Researcher: The target is glutathione peroxidase from the Komodo dragon, Varanus komodoensis: MMRVVQKEDDFYSFKVVNIRGKLVSLDKYRGSVSLVVNVASECGYTDSHYKALQKLQRELGPYHFNVLAFPCNQFDQQEPNTNKEIETFARKTYQVTFPMFSKVAVKGTGAHPAFKYLTGENTVGTSAIQLRCN

The starting nanobody is: QVQLVESGGGLVQAGGSLRLSCAASGFTSSIYYAYWYRQAPGKEREWVAAINMRVPYTRYADSVKGRFTISRDNAKNTVYLQMNSLKPEDTAVYYCNVKAQDRYGRTLRYWGQGTQVTVSA

The predicted pose of the binder on its target:
Amino acid sequence: MMRVVQKEDDFYSFKVVNIRGKLVSLDKYRGSVSLVVNVASECGYTDSHYKALQKLQRELGPYHFNVLAFPCNQFDQQEPNTNKEIETFARKTYQVTFPMFSKVAVKGTGAHPAFKYLTGENTVGTSAIQLRCN
Amino acid sequence: QVQLVESGGGLVQAGGSLRLSCAASGFTSSIYYAYWYRQAPGKEREWVAAINMRVPYTRYADSVKGRFTISRDNAKNTVYLQMNSLKPEDTAVYYCNVKAQDRYGRTLRYWGQGTQVTVSA
Repeated sequence: MMRVVQKEDDFYSFKVVNIRGKLVSLDKYRGSVSLVVNVASECGYTDSHYKALQKLQRELGPYHFNVLAFPCNQFDQQEPNTNKEIETFARKTYQVTFPMFSKVAVKGTGAHPAFKYLTGENTVGTSAIQLRCN
Repeated sequence: QVQLVESGGGLVQAGGSLRLSCAASGFTSSIYYAYWYRQAPGKEREWVAAINMRVPYTRYADSVKGRFTISRDNAKNTVYLQMNSLKPEDTAVYYCNVKAQDRYGRTLRYWGQGTQVTVSA
């Protein structure tokens, strides 16, 4: 039996679930600059971060730039909401237009593999920058 | 001295109403989120309601939606819980909890002492 081994080279090599539950490939953002953020709805920085991120998306989006927002509850449990509640809050309160993904673990044994590439020292050729709430 | 003081608890008949208050004093940090929790005898403390202190956003536990309303008065540094259509199962000690952020960005959590709410049949 021939075994197909998929080589996971960088952040964009992964598939993730978007905030509405659909599996999507990150490869479509390759070649653009990505600001990868871990957002939280009940963080002391929530208001300032969502406002700044939406401003960046509006101003830089025409220039091959995307905010990629991954809710995460691993930073002092500041994202207790469901994916539906998170999307509703972000869209209604801050008129968010950037892509949002399903809540994800980013550290520890349950961390999504894609995030292991964002914590490494080797950033040569990468177009993704990670920002966390705290 | 930083303090959270709950008030407004008491005994009320089923179908009645109570309004709880949580007054914050002595804070040098910025309160950005407030919560009500409750703990019935023999049960785990459970979340009831949350309010964002900076934007108009609230959340409620399913068991209290439509009956309870959380609100705030930022000028008085006070959070309220209006409890209508009370049921015996709402009987608990109600706790105020706030998150504050100091000038260094650290999250600080504070709890009040609690106020007893008893709903008789």

How does it sit?

Modeller: Numbering sequentially along each chain, it centres on the target's Glu42–Tyr45 loop. In CDR1, Tyr32 rests against Cys43 and Gly44, while Tyr33 and Tyr35 meet Glu42, the latter with a hydrogen bond. In CDR2, Arg54 bonds to Gly44's backbone, Arg59 to Glu42 and Asn81, and Val55 and Tyr57 lean on helical Thr93 and Phe89. In CDR3, Lys99 bonds to Glu42's backbone, Gln101 covers Gly44 and Tyr45, and Arg109 pairs with Asp76. All structures and outcomes here are computed, not measured.

Researcher: The first trial changes the binder's tyrosine 35 to histidine, asparagine 52 to arginine, valine 55 to arginine and tyrosine 57 to phenylalanine. How does it rank?

Modeller: Far below the start in predicted binding, with no reliable pose. Losing Tyr35's bond to the target's Glu42, or crowding Phe89 and Thr93 with arginines, could be responsible.

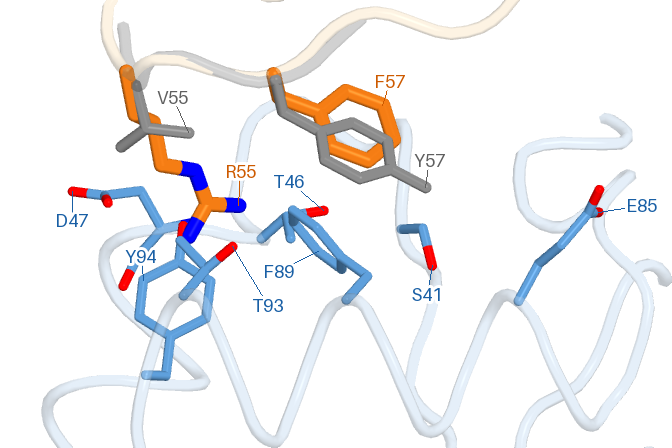
Valine 55 to arginine and tyrosine 57 to phenylalanine, overlaid on the earlier pose near Phe89 and Thr93, with old side chains gray, new ones orange and target residues blue. Here and below, any dashes link polar atoms that lie close in one sampled model; the text goes by what most predictions agree on, which may be fewer bonds.

Researcher: How do tyrosine 32 to phenylalanine and arginine 109 to aspartate affect the bound state?

Modeller: It is predicted to be stabilised, so this becomes the parent sequence for further mutations. Phe32 covers the target's Cys43 and Gly44 without needing a hydroxyl. Yet Asp109 gives up the Asp76 salt bridge and Lys99 loses its bond to Glu42, so the contacts don't explain the gain.

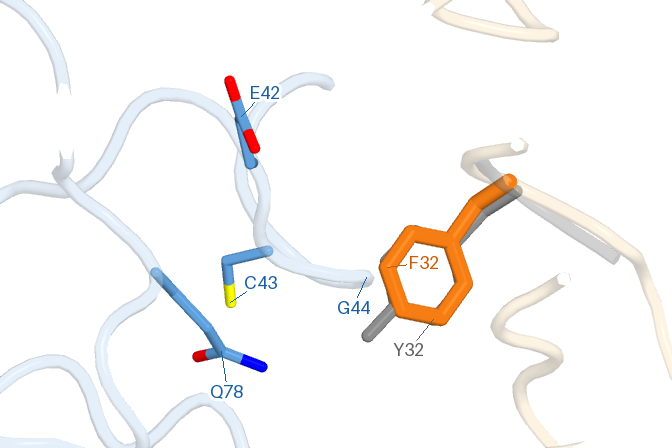
Tyrosine 32 to phenylalanine, beside the target's Cys43 and Gly44.

Researcher: How would you classify glutamine 101 to tyrosine?

Modeller: Affinity-reducing, by prediction. The ring still meets the target's Gly44, but the nanobody shifts. Its Tyr33 and Tyr57 gain contacts with Ser41, and Tyr57 bonds to Glu42, while Phe32 leaves Cys43, Arg54 releases Gly44 and Arg59 releases Asn81. That seems a poor exchange.

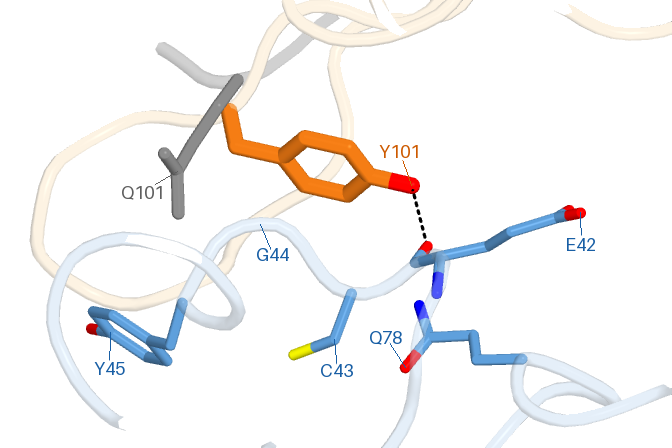
Glutamine 101 to tyrosine, near the target's Gly44 and Tyr45.

Researcher: Is binding lost with phenylalanine 32 to tyrosine, tyrosine 33 to phenylalanine, valine 55 to alanine and tyrosine 104 to arginine?

Modeller: No, predicted binding is about preserved, and the parent sequence stays. Both rings keep their partners, Arg104 finds none, and Ala55 meets the target's Asp47 instead of Thr93. In the shifted pose, Asn52 bonds to the Ser41 and Cys43 backbone, perhaps offsetting bonds lost by Tyr35 and Arg59.

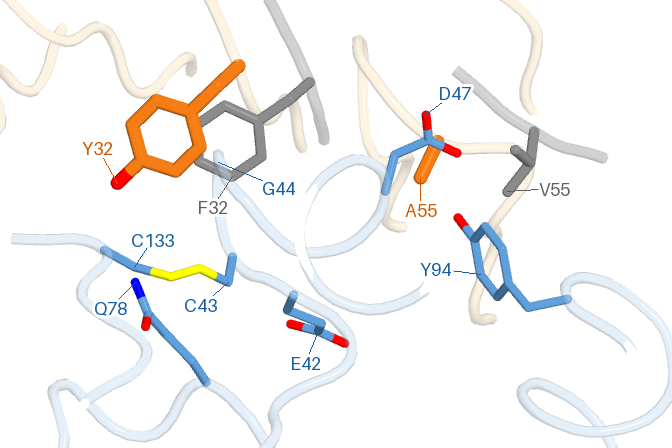
Phenylalanine 32 to tyrosine and valine 55 to alanine, with the target's Cys43, Gly44 and Asp47.

Researcher: Where does glutamine 101 to tyrosine with threonine 107 to lysine rank?

Modeller: Below the parent sequence in predicted binding. In CDR3, Lys107 trades a bond to the target's Cys133 backbone for an Asp76 salt bridge, and Tyr101 spans Gly44 and Tyr45. But the pose shifts and Arg54 and Arg59 again lose hydrogen bonds, apparently outweighing those gains.

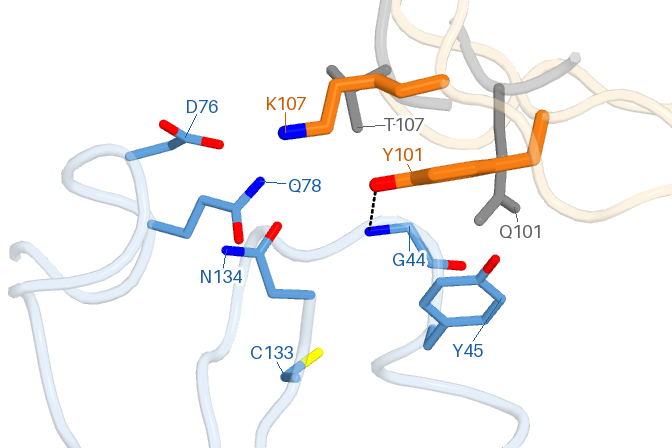
Threonine 107 to lysine and glutamine 101 to tyrosine, near the target's Asp76, Gly44 and Tyr45.

Researcher: What do valine 55 to tryptophan and tyrosine 57 to lysine do to the bound state?

Modeller: It is greatly destabilised in the prediction, with no dependable placement. Tryptophan may be too bulky beside the target's Thr93, and lysine may replace the ring against Phe89 poorly.

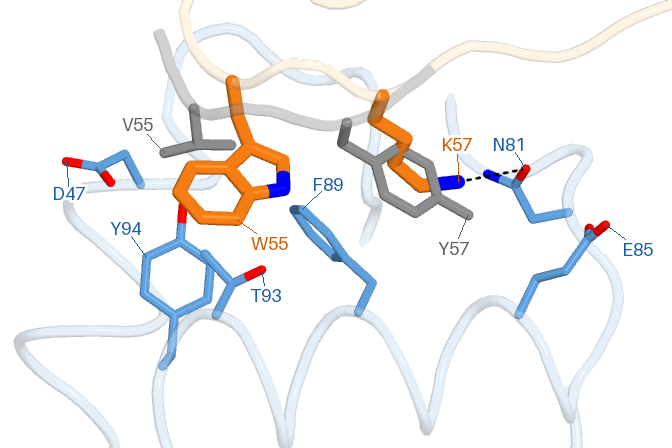
Valine 55 to tryptophan and tyrosine 57 to lysine, by the target's Phe89 and Thr93.

Researcher: How would you class phenylalanine 32 to leucine, tyrosine 33 to methionine, valine 55 to arginine and threonine 107 to arginine?

Modeller: As strongly affinity-reducing in the model, which settles on no pose. Two rings leave the target's Glu42–Gly44 stretch, and long charged chains replace small ones near Thr93 and Cys133. No single mutation can be blamed.

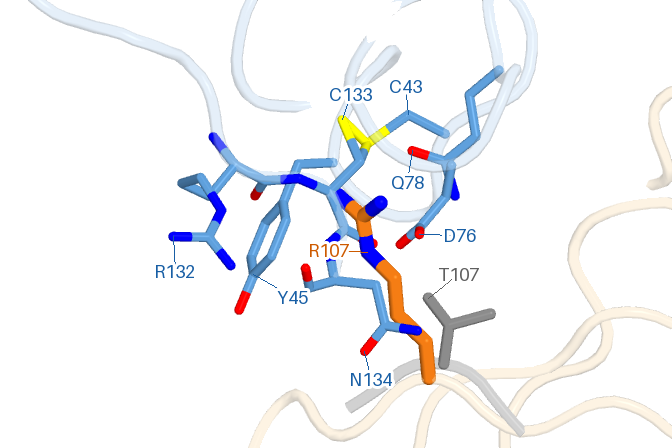
Threonine 107 to arginine, overlaid on the earlier pose near the target's Asp76 and Cys133.

Researcher: Is binding lost with arginine 54 to phenylalanine, valine 55 to glutamine, arginine 59 to leucine and tyrosine 104 to isoleucine?

Modeller: Yes, predicted binding declines sharply, leaving no trustworthy pose. Tyr104 only grazed the target's Tyr45, so I suspect CDR2, where hydrophobic side chains cannot reproduce the arginines' bonds to Gly44, Glu42 and Asn81.

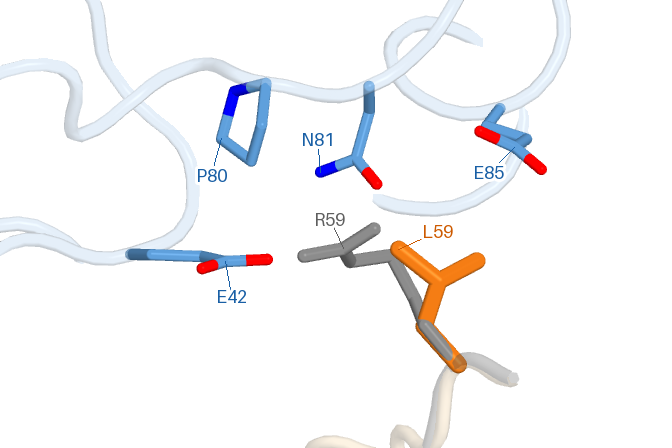
Arginine 59 to leucine, overlaid on the earlier pose near the target's Glu42 and Asn81.

Researcher: How does valine 55 to alanine rank alone?

Modeller: Far below the parent sequence in predicted binding, without a credible pose. Valine's contact with the target's Thr93 may be needed here. Alanine was tolerated alongside three other mutations, so its surroundings seem to matter.

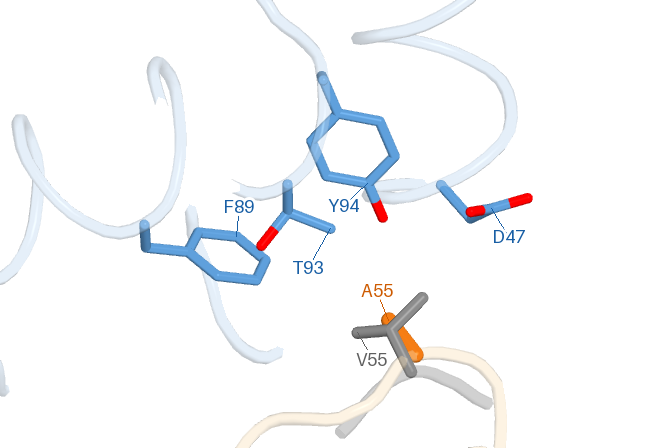
Valine 55 to alanine, near the target's Asp47 and Thr93.

Researcher: How do tyrosine 35 to lysine and glutamine 101 to methionine affect the bound state?

Modeller: It is predicted to be essentially unaltered, so neither is kept. Lys35 replaces a hydrogen bond to the target's Glu42 with a salt bridge, and Met101 covers Gly44 and Tyr45. Tyr33 also bonds to Glu42 and Arg59 pairs with Glu85, without evident benefit.

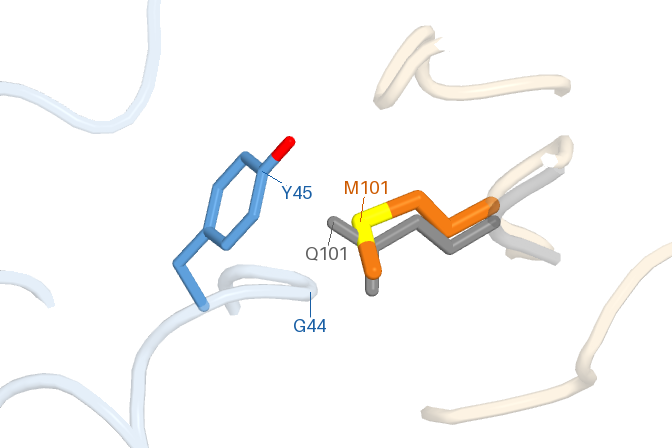
Glutamine 101 to methionine, beside the target's Gly44 and Tyr45.

Researcher: How would you classify serine 29 to aspartate?

Modeller: Neutral for predicted affinity, and the parent sequence stands. Neither residue at this CDR1 position holds a lasting contact with the target, which probably explains the indifference.

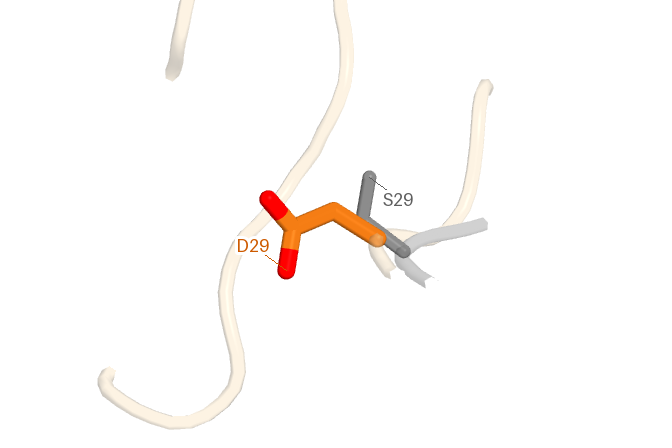
Serine 29 to aspartate, with no target residue close enough to draw.

Researcher: Is binding lost with glutamine 101 to aspartate and glycine 105 to leucine?

Modeller: Yes, it is expected to fall steeply, and no pose is convincing. Aspartate puts a short, charged group by the target's Gly44, while leucine may crowd Tyr45 or restrict CDR3's backbone.

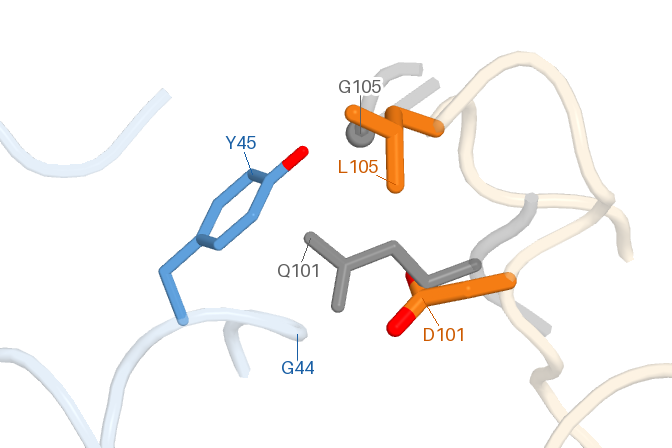
Glutamine 101 to aspartate and glycine 105 to leucine, near the target's Gly44 and Tyr45.

Researcher: Where does the combination of serine 29 to aspartate, tyrosine 33 to methionine, glutamine 101 to tyrosine and threonine 107 to lysine rank?

Modeller: Above the parent sequence in predicted binding, and it takes over that role. Tyr101 covers the target's Gly44 and Tyr45 and bonds to Gly44's backbone, while Lys107 engages Asp76 and Gln78. Met33 stays against Glu42 and Asp29 remains free. The pose shifts, moving Val55 from Thr93 to Asp47 and bonding Asn52 to Ser41. Arg59 loses Asn81, but Arg54 keeps Gly44.

The two CDR3 mutations fared worse by themselves, so the CDR1 pair matters. Flexible Met33 may let the nanobody settle, though that mutation is never isolated.

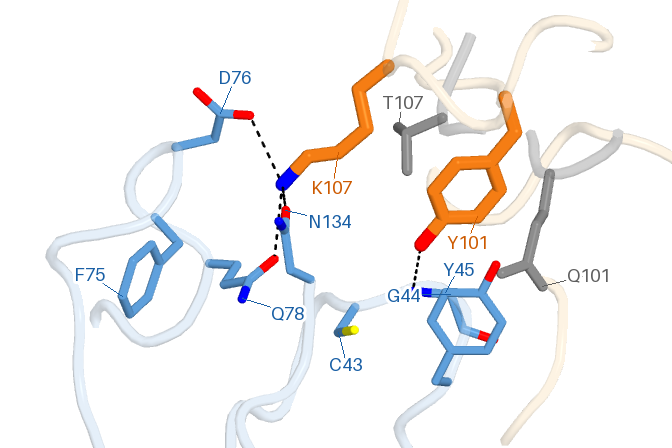
Threonine 107 to lysine and glutamine 101 to tyrosine, among the target's Gly44, Tyr45, Asp76 and Gln78.

Researcher: What happens to the bound state with phenylalanine 32 to threonine, tyrosine 57 to arginine, lysine 99 to threonine and tyrosine 101 to aspartate?

Modeller: The model has it heavily destabilised, with no clear pose. Lys99's bond to the target's Asp76 backbone is put at risk, and three rings go, including Tyr57, which now lies against Ser41, Glu42 and Phe89 and bonds to Glu42 and Asn81. That is probably too much to lose.

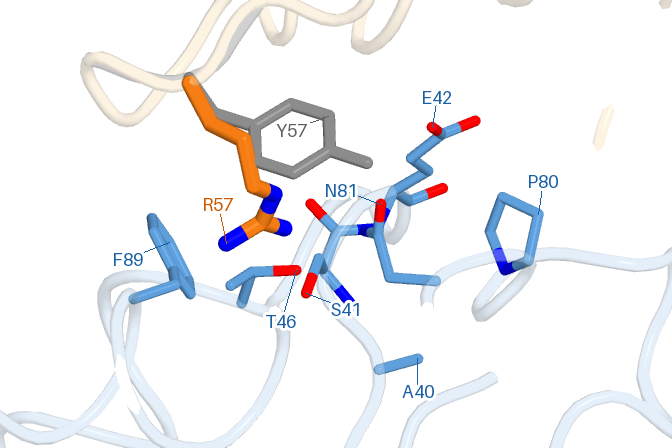
Tyrosine 57 to arginine, overlaid on the earlier pose near the target's Ser41, Glu42 and Phe89.

Researcher: How would you class arginine 59 to tyrosine with tyrosine 101 to glycine?

Modeller: As severely affinity-reducing by prediction, with the placement unresolved. Tyrosine cannot supply Arg59's salt bridge to the target's Glu42, and glycine has no side chain to cover Gly44 and Tyr45. Either could account for it.

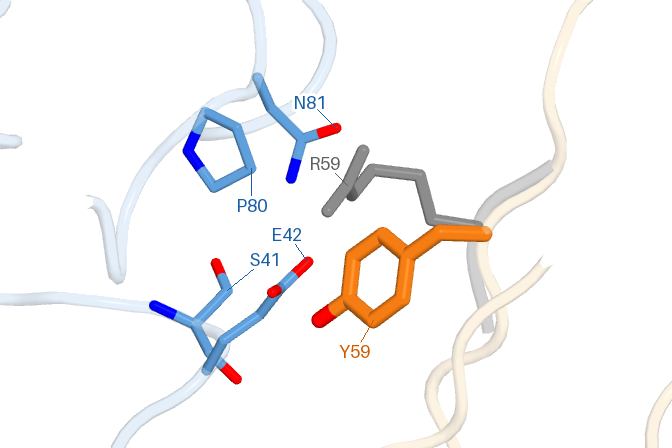
Arginine 59 to tyrosine, overlaid on the earlier pose near the target's Glu42 and Pro80.

Researcher: Is binding lost with valine 55 to alanine on the current parent sequence?

Modeller: No, a large gain is predicted, making this the new parent sequence. Val55 had already left the target's Thr93 for Asp47, and alanine touches both Thr46 and Asp47. Its smaller side chain plausibly lets CDR2 nestle closer to that helix. The same mutation was harmful when valine rested on Thr93, so the preferred size appears to depend on the pose.

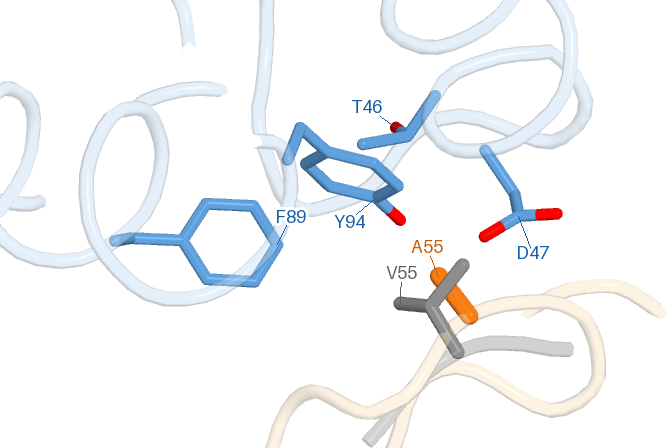
Valine 55 to alanine, beside the target's Thr46 and Asp47.

Researcher: How does tyrosine 35 to isoleucine with arginine 59 to tyrosine rank?

Modeller: Far below the parent sequence in predicted binding, with no secure pose. Both original side chains bond to the target's Glu42. Isoleucine cannot hydrogen-bond there and tyrosine lacks arginine's charge, probably leaving the carboxylate poorly satisfied.

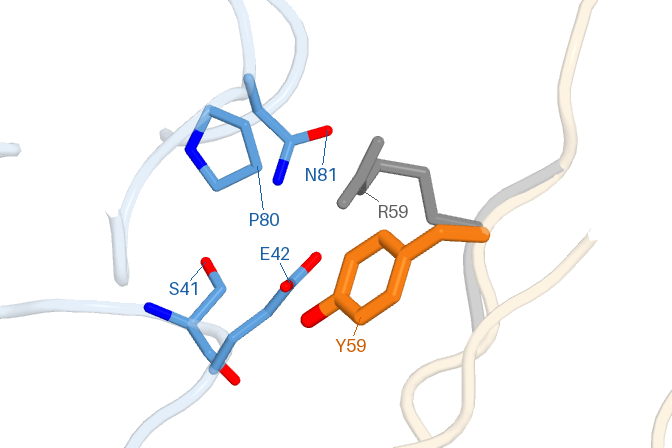
Arginine 59 to tyrosine, overlaid on the earlier pose by the target's Glu42, Pro80 and Asn81.

Researcher: Which design is best overall?

Modeller: The one carrying Asp29, Phe32, Met33, Ala55, Tyr101, Lys107 and Asp109. It has a confidently modelled interface and is predicted to bind far better than the start: QVQLVESGGGLVQAGGSLRLSCAASGFTDSIFMAYWYRQAPGKEREWVAAINMRAPYTRYADSVKGRFTISRDNAKNTVYLQMNSLKPEDTAVYYCNVKAYDRYGRKLDYWGQGTQVTVSA

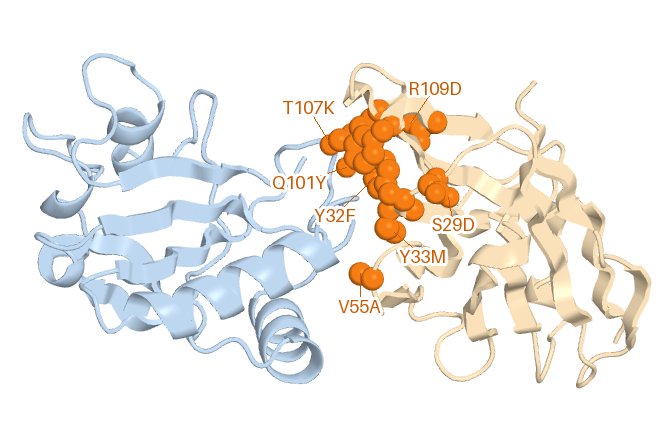
The final complex, with the target pale blue, the binder pale orange and side chains that differ from the start as orange spheres.

Researcher: What does this target want from a binder?

Modeller: The predictions favor surrounding its Glu42 with hydrogen-bond donors and positive charge, here the binder's Tyr35, Tyr57 and Arg59, with Met33 alongside. They favor rings at 32 and 101 over the target's Cys43–Tyr45 stretch, and backbone bonds to Ser41, Cys43 and Gly44 from Asn52, Arg54 and Tyr101. At the edges, Tyr57 covers Phe89, Lys107 complements Asp76 and Gln78, and a small residue at 55 suits Thr46 and Asp47.

They disfavor variants that strip away Glu42's partners, put long or bulky residues at 55, or place aspartate or glycine at 101, though those mutations always come with others. Tyr101, Lys107 and Ala55 are favored in combination with the CDR1 changes, so avoid assuming they will help in a different pose.